Nanobody substitutions against a DUF7674 domain-containing protein

The nanobody covered a largely helical surface of a DUF7674 domain-containing protein from Sphingobacterium, where hydrophobic side chains lay among polar and charged ones. All structures and outcomes here were computed, and none was measured in an experiment.

Target sequence: MKPLEEIDVFIFDTLTGILFDKVPEYKKIVEMGEDSFFSDRSTYLFMNEFATYLGGQIVADRTSPFVESSFDYINYIGQSHNCEIINIVHVGILEILYTEEGVDREWVKMNLSEKLQPYFKAWSNYYR

Starting nanobody sequence: EVQLVESGGGLVQAGGSLRLSCVASGITVSETTLAWYRQPPGNERDWVATIVGESTYYADSVKGRFTVSRDNAKNTLYLQMNSLEPEDTATYYCWDFLSNIWGQGTLVTVSS

Modelled complex:
């Protein structure tokens, strides 16, 4: 029996390192909004906040360098063979983008890798 | 097939230095995200350092003492460890983010 939080802590620092390397604008946002971090126990909350912010940026200007870099990040980490990372993408990021108000779902799908598209589309079984 | 082989561990006095190597095959070290993790005796694996692109990131406990680098010609990742302390005693592992492959580890023991 293993706690999910122990697994999340294990890999969390590498995921945030990649995010800050590929999307340096988000690093600045995280550093300015300290109340957006609760504890280091929840990679899902961190990724939910990233995805929510990204959703707003897609609505505001989906052609921006921030949006482009964010999809590069999502597609990059989605290539990992680690199933916990894939679950973080599926539940932590893609569910938020699927449900974010004003976000064009077809546009999001078209910017996801072939590997990630089925994970995104699966949310149609749960949301309308 | 991705393989990672760590070496360079051993017994060293506190204040000493050691360089660990991680030789990769099946991947190109300049094109992937690699990390060093360590497992102190009786404890869980802790993050040490990550190299992604041209950027490096370190755990607070090792900043200023440890440096990660690549030698692309040898397809090798290094961890230079300086000013070693007894709490640095652990088995050190190299990890490839994309393949999710771990090396078998190399033991570092720092005596006081």
């Amino acid at each position: 029996m293993k706690p999910l939080e122990e697994i999340d802590v294990f890999i969390f620092d590498t995921l945030t390192g990649i995010l800050f390397d590929k999307v340096p604008e988000y690093k600045k946002i995280v550093e300015m909004g300290e109340d957006s971090f609760f504890s280091d126990r929840s990679t899902y909350l961190f990724m939910n906040e990233f995805a929510t912010y990204l959703g707003g940026q897609i609505v505001a200007d989906r052609t921006s360098p921030f949006v482009e870099s964010s999809f590069d990040y999502i597609n990059y980490i989605g290539q990992s063979h680690n199933c916990e990372i894939i679950n973080i993408v599926h539940v932590g990021i893609l569910e938020i983008l699927y449900t974010e108000e004003g976000v064009d779902r077809e546009w999001v799908k078209m910017n996801l890798s072939e590997k990630l598209q089925p994970y995104f589309k699966a949310w149609s079984n749960y949301y309308r | 097939e991705v393989q990672l082989v760590e070496s360079g561990g051993g017994l060293v006095q506190a204040g000493g230095s050691l360089r660990l190597s991680c030789v990769a095959s099946g991947i190109t070290v300049s094109e992937t995200t690699l990390a060093w993790y360590r497992q102190p005796p009786g404890n869980e694996r802790d993050w040490v350092a990550t190299i992604v692109g041209e950027s490096t990131y370190y755990a607070d406990s090792v900043k200023g003492r440890f440096t990660v680098s690549r030698d692309n010609a040898k397809n090798t990742l290094y961890l230079q460890m300086n000013s070693l302390e007894p709490e640095d005693t652990a088995t050190y592992y190299c990890w490839d983010f994309l393949s999710n492959i771990w090396g078998q580890g190399t033991l570092v023991t720092v005596s006081s």

Residues are numbered sequentially along each chain, without an antibody numbering scheme. The binder's CDR2 and nearby framework lay along the target helix running through Phe10, Thr14, Ile18 and Asp21. CDR3 reached across to the target's Tyr76, the Ser80 to Asn82 loop and Ile85, while CDR1 met Ile18 and Tyr76. Each step was made on, and compared with, the best design up to that point, called the working design.

Step 1. Threonine was put in place of the binder's Trp95, a CDR3 residue that rested against target Ile11, Thr14 and Ile85. The substitution was predicted to be severely damaging and was dropped. The model could no longer place the binder with confidence, probably because threonine was too small to cover the hydrophobic patch under the indole ring.

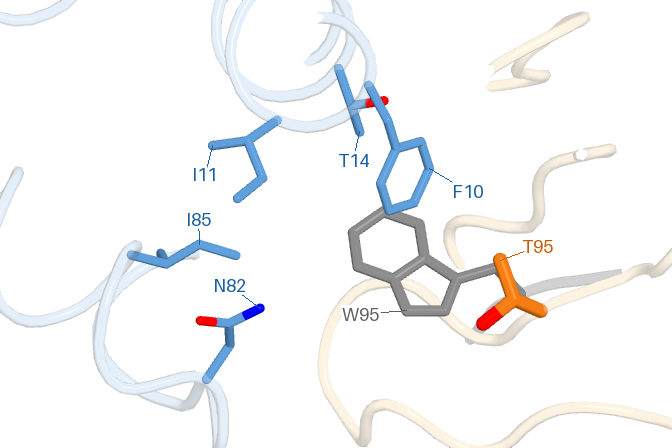
Threonine in place of Trp95 near target Ile11, Thr14 and Ile85, with the old side chain gray, the new one orange and target residues blue. These views use one predicted model apiece and draw its polar contacts as dashes; the description keeps to bonds found in a majority of the models.

Step 2. Aspartate went in place of Glu31 in CDR1, and isoleucine in place of Leu98 in CDR3. Glu31 had no stable contact, while Leu98 lay against target Tyr76 and Gln79 and made a backbone-to-backbone hydrogen bond with His81. The pair was expected to enhance affinity and entered the working design. Asp31 grazed Tyr76, and Ile98 kept the leucine's contacts. Such similar contacts did not explain the gain, and neither substitution could be credited alone.

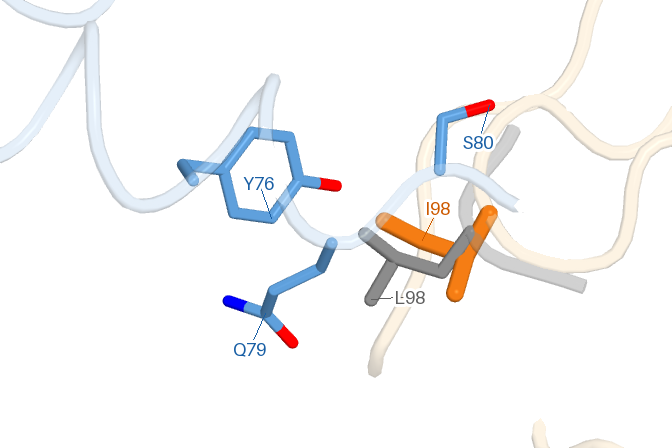
Isoleucine in place of Leu98, with target Tyr76, Gln79 and Ser80.

Step 3. Tyrosine was tried in place of Val52, which sat in CDR2 against target Ile18 and Asp21. By the model, this variant was less likely to bind, and valine stayed. The tyrosine touched Asp21, Lys22 and Tyr76 and hydrogen-bonded to Lys22, but it left Ile18. The binder's Ser55 also lost its packing against Asp21, and Tyr57 against Phe20, suggesting that the large ring displaced the loop.

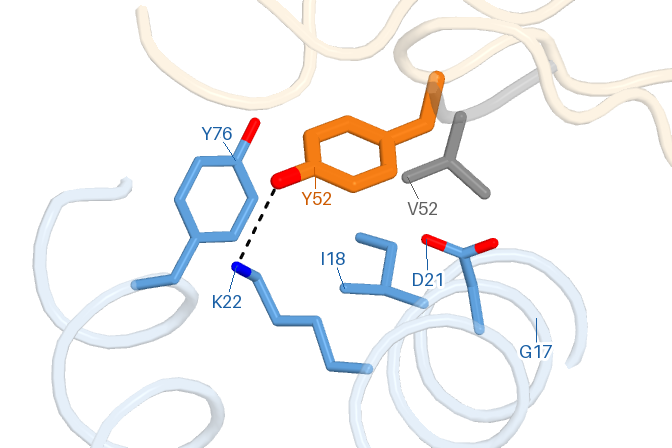
Tyrosine in place of Val52, with target Ile18, Asp21, Lys22 and Tyr76.

Step 4. The binder received methionine in place of Thr33, leucine in place of Ile98 and isoleucine in place of Asn100. Thr33, in CDR1, touched target Ile18 and hydrogen-bonded to Tyr76. Ile98 contacted Tyr76, Gln79 and His81, and Asn100, in CDR3, lay against His81 and hydrogen-bonded to Asn82. The set was expected to reduce affinity sharply and was discarded. No reliable binding arrangement emerged. Removing the polar side chains at 33 and 100 was a plausible cause, though the effects could not be separated.

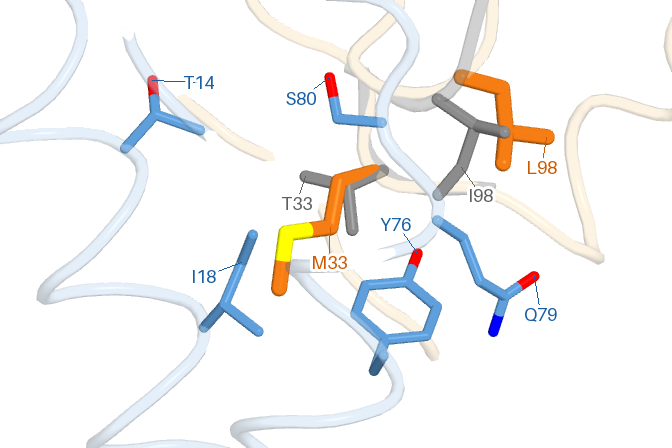
Methionine in place of Thr33 and leucine in place of Ile98, overlaid on the earlier pose with target Ile18, Tyr76 and Gln79.

Step 5. Aspartate was placed at CDR2 position 53, where glycine had made no lasting contact with the target. This was predicted to be advantageous and was carried forward. Asp53 formed a salt bridge with target Lys22 and rested against Asp21. The attraction to the lysine apparently outweighed the cost of bringing two carboxylates close together.

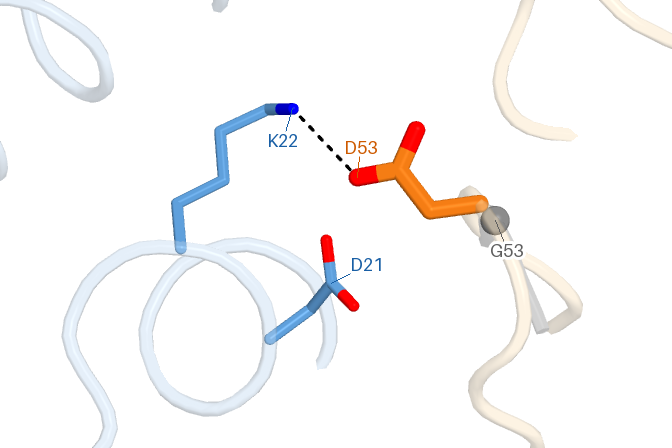
Aspartate in place of Gly53, with target Asp21 and Lys22.

Step 6. Glutamate went in place of Ser55, the CDR2 residue that touched and hydrogen-bonded to target Asp21. The model rated the variant far less likely to bind, so serine remained. The binder's position on the target became uncertain. Glutamate probably failed because it replaced a small hydrogen-bond donor with a longer, negative side chain facing Asp21, with no evident compensation.

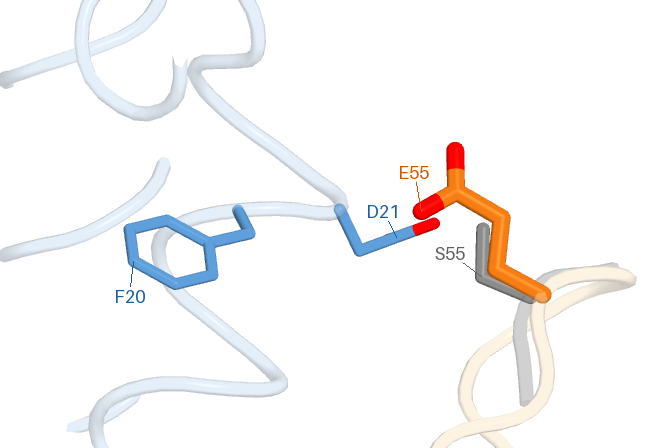
Glutamate in place of Ser55, overlaid on the earlier pose with target Phe20 and Asp21.

Step 7. This step combined isoleucine in place of Thr32, glycine in place of Ser55 and threonine in place of Ile98. Thr32, in CDR1, only brushed target Tyr76, while Ser55 bonded to Asp21 and Ile98 lay against Tyr76 and Gln79. The combination was predicted to be strongly damaging and was not kept. Ile32 still only brushed Tyr76. The backbones of binder Gly55 and Glu54 bonded to Asp21, but neither Gly55 nor Asp53 packed against it. Thr98 retained just the backbone bond to His81. Lost packing in both loops was the likely cost.

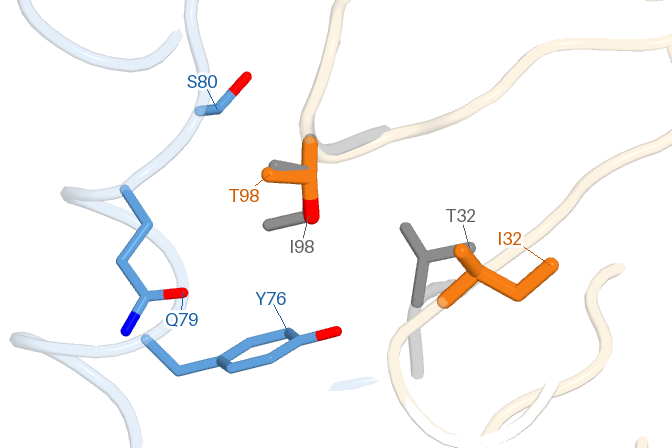
Threonine in place of Ile98 and isoleucine in place of Thr32, with target Tyr76, Gln79 and Ser80.

Step 8. Proline was put in place of Ala35 in CDR1, and serine in place of Thr50 in CDR2. Ala35 lightly touched target Thr14, and Thr50 hydrogen-bonded to it. A large reduction in affinity was expected, and both were dropped. Pro35 kept the light touch, but Ser50 held no stable contact. The binder's Ser55 also came away from Asp21, and Tyr57 from Gly17. Either proline's backbone constraint or serine's greater freedom could have shifted CDR2.

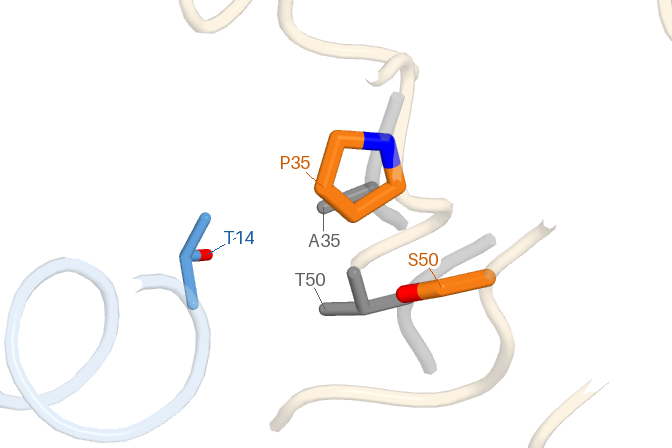
Proline in place of Ala35 and serine in place of Thr50, with target Thr14.

Step 9. Glutamate alone was tried in place of Thr33, which touched target Ile18 and bonded to Tyr76 through both side chain and backbone. It was predicted to be highly damaging, and threonine was retained. The model found no dependable complex. The space beside Ile18 and Tyr76 seemed to suit a short, neutral hydroxyl side chain better than a long, charged one.

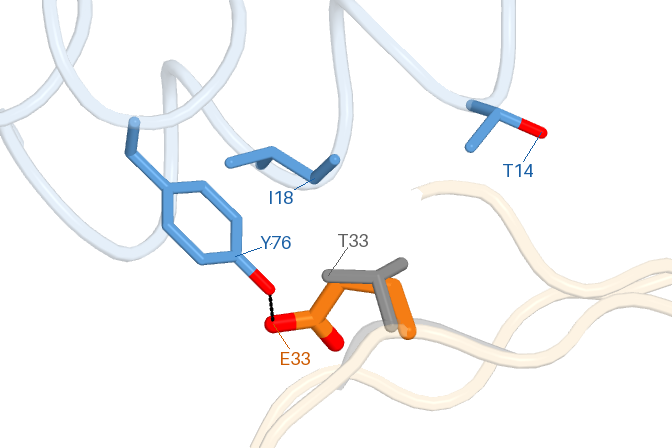
Glutamate in place of Thr33, with target Thr14, Ile18 and Tyr76.

Step 10. CDR3 received asparagine in place of Trp95 and leucine in place of Ile98. The tryptophan covered target Thr14 and Ile85, and the isoleucine contacted Tyr76, Gln79 and His81. By the model, the variant was much less likely to bind, and it was set aside. Leu98 preserved the isoleucine's contacts, whereas Asn95 made none consistently. The binder's Thr50 lost its bond to Thr14, and Asn100 its packing against His81. The missing ring was the most visible explanation, although leucine may have contributed.

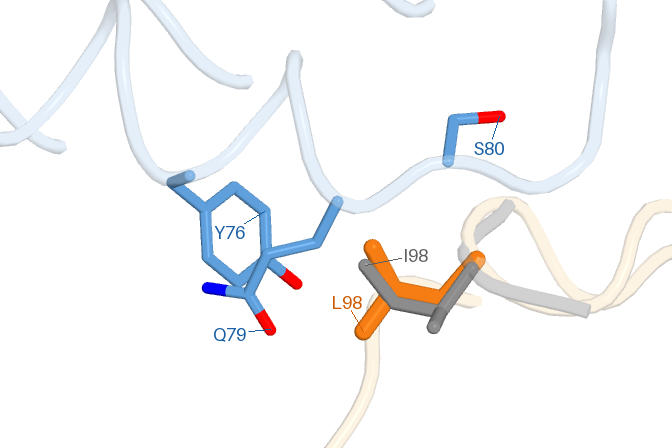
Leucine in place of Ile98, with target Tyr76, Gln79 and Ser80.

Step 11. Threonine went in place of Val52, tyrosine in place of Phe97 and aspartate in place of Asn100. Val52 touched target Ile18 and Asp21, and Asn100 met His81 and Asn82. Phe97, in CDR3, nestled among Thr14, Leu15, Ile18, Tyr76, Ile77, Ser80 and Ile85. Together the substitutions were expected to reduce affinity greatly, and none was adopted. Thr52 added a bond to Asp21 and Asp100 kept the bond to Asn82, but packing thinned around Asp21, Tyr76 and His81. Tyr97 bonded to the Tyr76 backbone while losing Thr14, Leu15, Ile18 and Ile85, suggesting that its hydroxyl kept the ring out of the hydrophobic pocket.

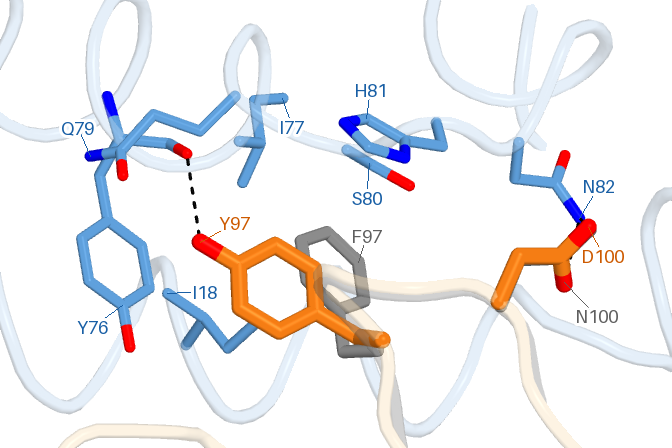
Tyrosine in place of Phe97 and aspartate in place of Asn100, with target Ile18, Tyr76, Ser80, His81 and Asn82.

Step 12. Leucine was put in place of Ile98, and tyrosine in place of Ser99, both in CDR3. Ile98 rested on target Tyr76 and Gln79, and Ser99 skimmed His81. The pair was predicted to be very damaging and was discarded. Tyr99 settled against His81, but Leu98 no longer reached Tyr76. The binder also lost the Thr33 backbone bond to Tyr76, and the packing of Asp53 against Asp21 and of Phe97 against Thr14. These scattered losses suggested that the whole binder had shifted a little.

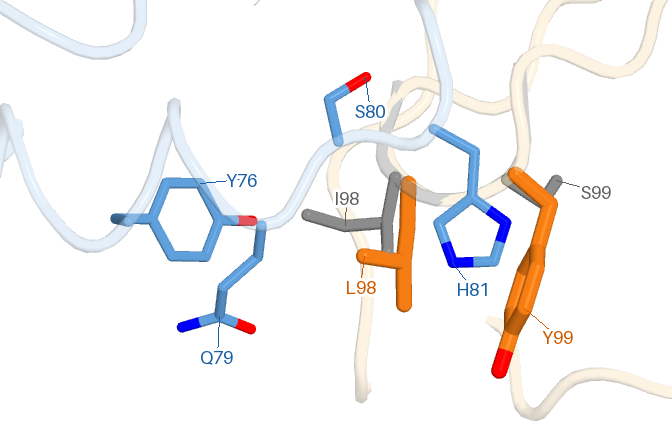
Leucine in place of Ile98 and tyrosine in place of Ser99, with target Tyr76, Gln79 and His81.

Step 13. Lysine went in place of Thr33, and arginine in place of Thr50. These binder threonines hydrogen-bonded to target Tyr76 and Thr14, respectively. The variant was far less likely to bind, by the model, and both threonines stayed. No trustworthy placement was obtained. Long, charged side chains probably lacked room here, in keeping with the methionine and glutamate variants at 33.

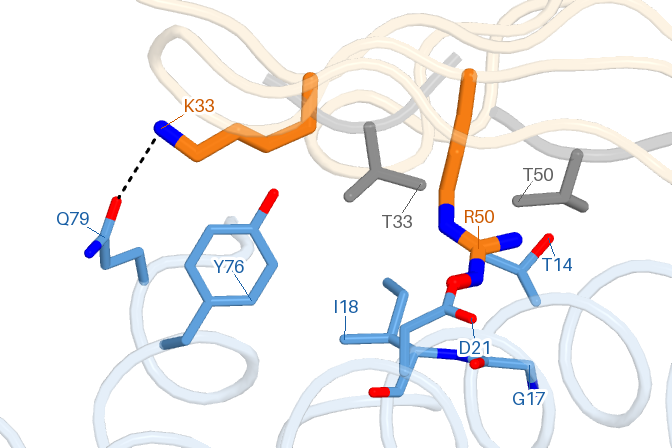
Lysine in place of Thr33 and arginine in place of Thr50, with target Thr14, Ile18, Asp21 and Tyr76.

Step 14. The binder received aspartate in place of Glu54, tryptophan in place of Tyr57 and aspartate in place of Asn100. In CDR2, Glu54 had no stable contact, while Tyr57 lay on target Gly17 and Phe20 and bonded to the Asp21 backbone. Asn100 met His81 and Asn82. The set was expected to enhance affinity and joined the working design. Asp54 stayed clear of the target, and Asp100 preserved the asparagine's contacts. Trp57 covered Gly17 and Phe20, reached Lys27 and bonded to the Gly17 backbone. Its broader ring may have helped, but it was not tested alone.

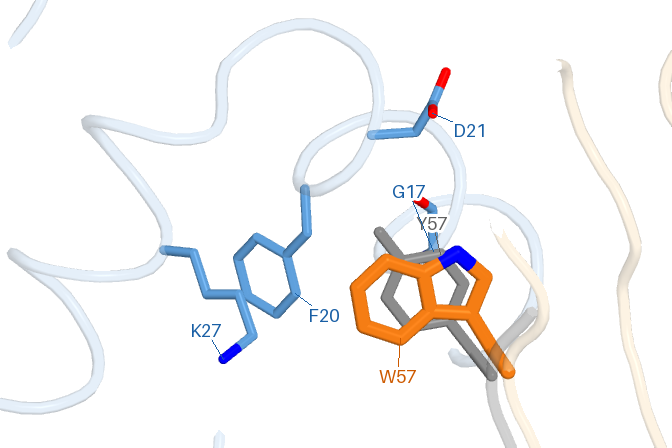
Tryptophan in place of Tyr57, with target Gly17, Phe20, Asp21 and Lys27.

Step 15. Serine was tried in place of Asp53, with tyrosine in place of Phe97. Asp53 formed the salt bridge to target Lys22, and Phe97 filled the pocket between Ile18 and Ile85. The pair was predicted to be severely damaging and was dropped. Ser53 only grazed Asp21, and Tyr97 again bonded to the Tyr76 backbone while leaving Thr14, Leu15, Ile18 and Ile85. The binder's Trp57 gained contact with Asp21, but Ile98 lost Tyr76 and Gln79. Both the missing salt bridge and the poorly filled pocket could have mattered.

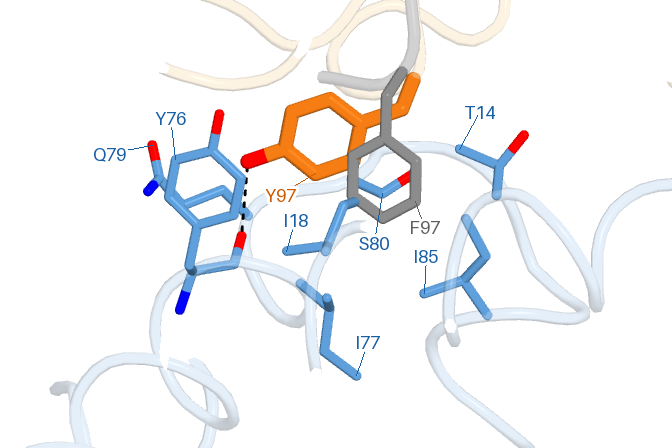
Tyrosine in place of Phe97, with target Thr14, Ile18, Tyr76 and Ile85.

Step 16. Asparagine alone went in place of the binder's Trp95, which lay on target Thr14 and Ile85. This was expected to reduce affinity, and tryptophan was kept. Asn95 made no lasting contact, and framework Glu44 moved away from the like-charged target Glu6. As with threonine, a small polar side chain apparently could not replace the ring. The contacts did not explain why the penalty was milder than in step 1.

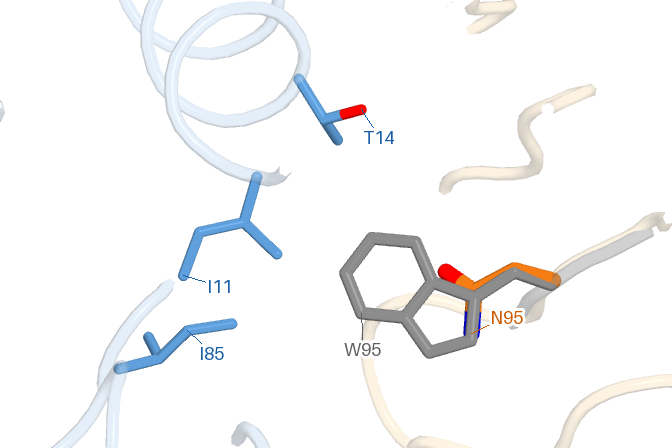
Asparagine in place of Trp95, with target Ile11, Thr14 and Ile85.

Step 17. The binder received serine in place of Thr50, lysine in place of Phe97 and tyrosine in place of Asp100. Thr50 bonded to target Thr14, Phe97 occupied the hydrophobic pocket, and Asp100 touched His81 and bonded to Asn82. By the model, binding became much less likely, and the set was discarded. The complex could not be modelled with confidence. Burying a lysine's charge in the pocket would probably be costly, though the other substitutions also altered hydrogen-bonding residues.

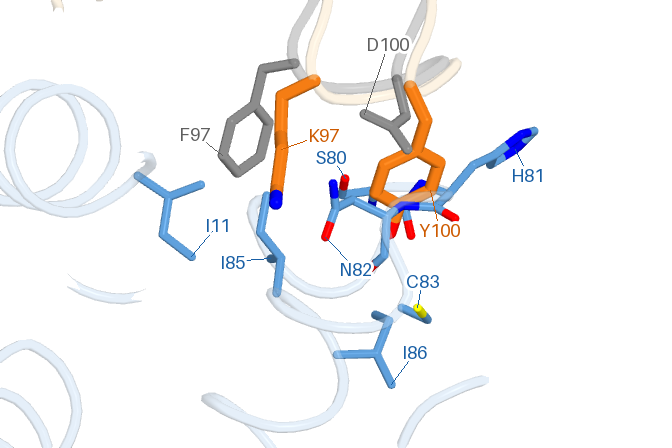
Lysine in place of Phe97 and tyrosine in place of Asp100, overlaid on the earlier pose with target Ser80, His81, Asn82 and Ile85.

The best design overall was the one from step 14, carrying Asp31, Asp53, Asp54, Trp57, Ile98 and Asp100. Its interface was modelled with confidence, and it was predicted to be far more likely to bind than the starting nanobody.

Final nanobody sequence: EVQLVESGGGLVQAGGSLRLSCVASGITVSDTTLAWYRQPPGNERDWVATIVDDSTWYADSVKGRFTVSRDNAKNTLYLQMNSLEPEDTATYYCWDFISDIWGQGTLVTVSS

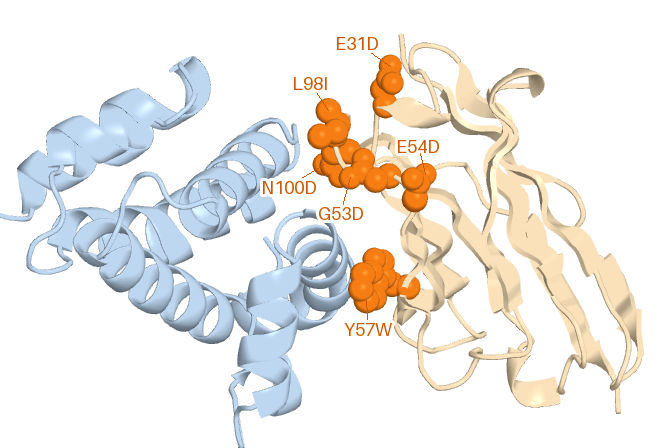
The whole final complex, with the target pale blue, the binder pale orange and side chains that differed from the start as orange spheres.

Against this target, the predictions favored a hydrophobic CDR3 core: tryptophan at 95 over target Thr14 and Ile85, phenylalanine at 97 in the pocket lined by Leu15, Ile18 and Ile77, and isoleucine at 98 against Tyr76 and Gln79. Short side chains suited the surrounding binder positions, with Thr33 bonding to target Tyr76, Thr50 to Thr14 and Ser55 to Asp21, and Val52 resting on Ile18. Framework Tyr37, Trp47 and Trp102 covered target Phe10 and Asp13 but were never varied.

At the rim, the predictions favored aspartate at binder position 53, facing target Lys22, the only gain traced to a single substitution. Tryptophan at 57 over target Gly17 and Phe20, and aspartate at 100 beside Asn82, were supported only as part of a set. The clearest things to avoid were small polar residues at 95, a long charged residue at 33, a bulky ring at 52 and glutamate at 55. Tyrosine or lysine at 97 and replacements for Thr50 also fared poorly, though only in combinations. In these models, a new hydrogen bond did not make up for lost hydrophobic packing.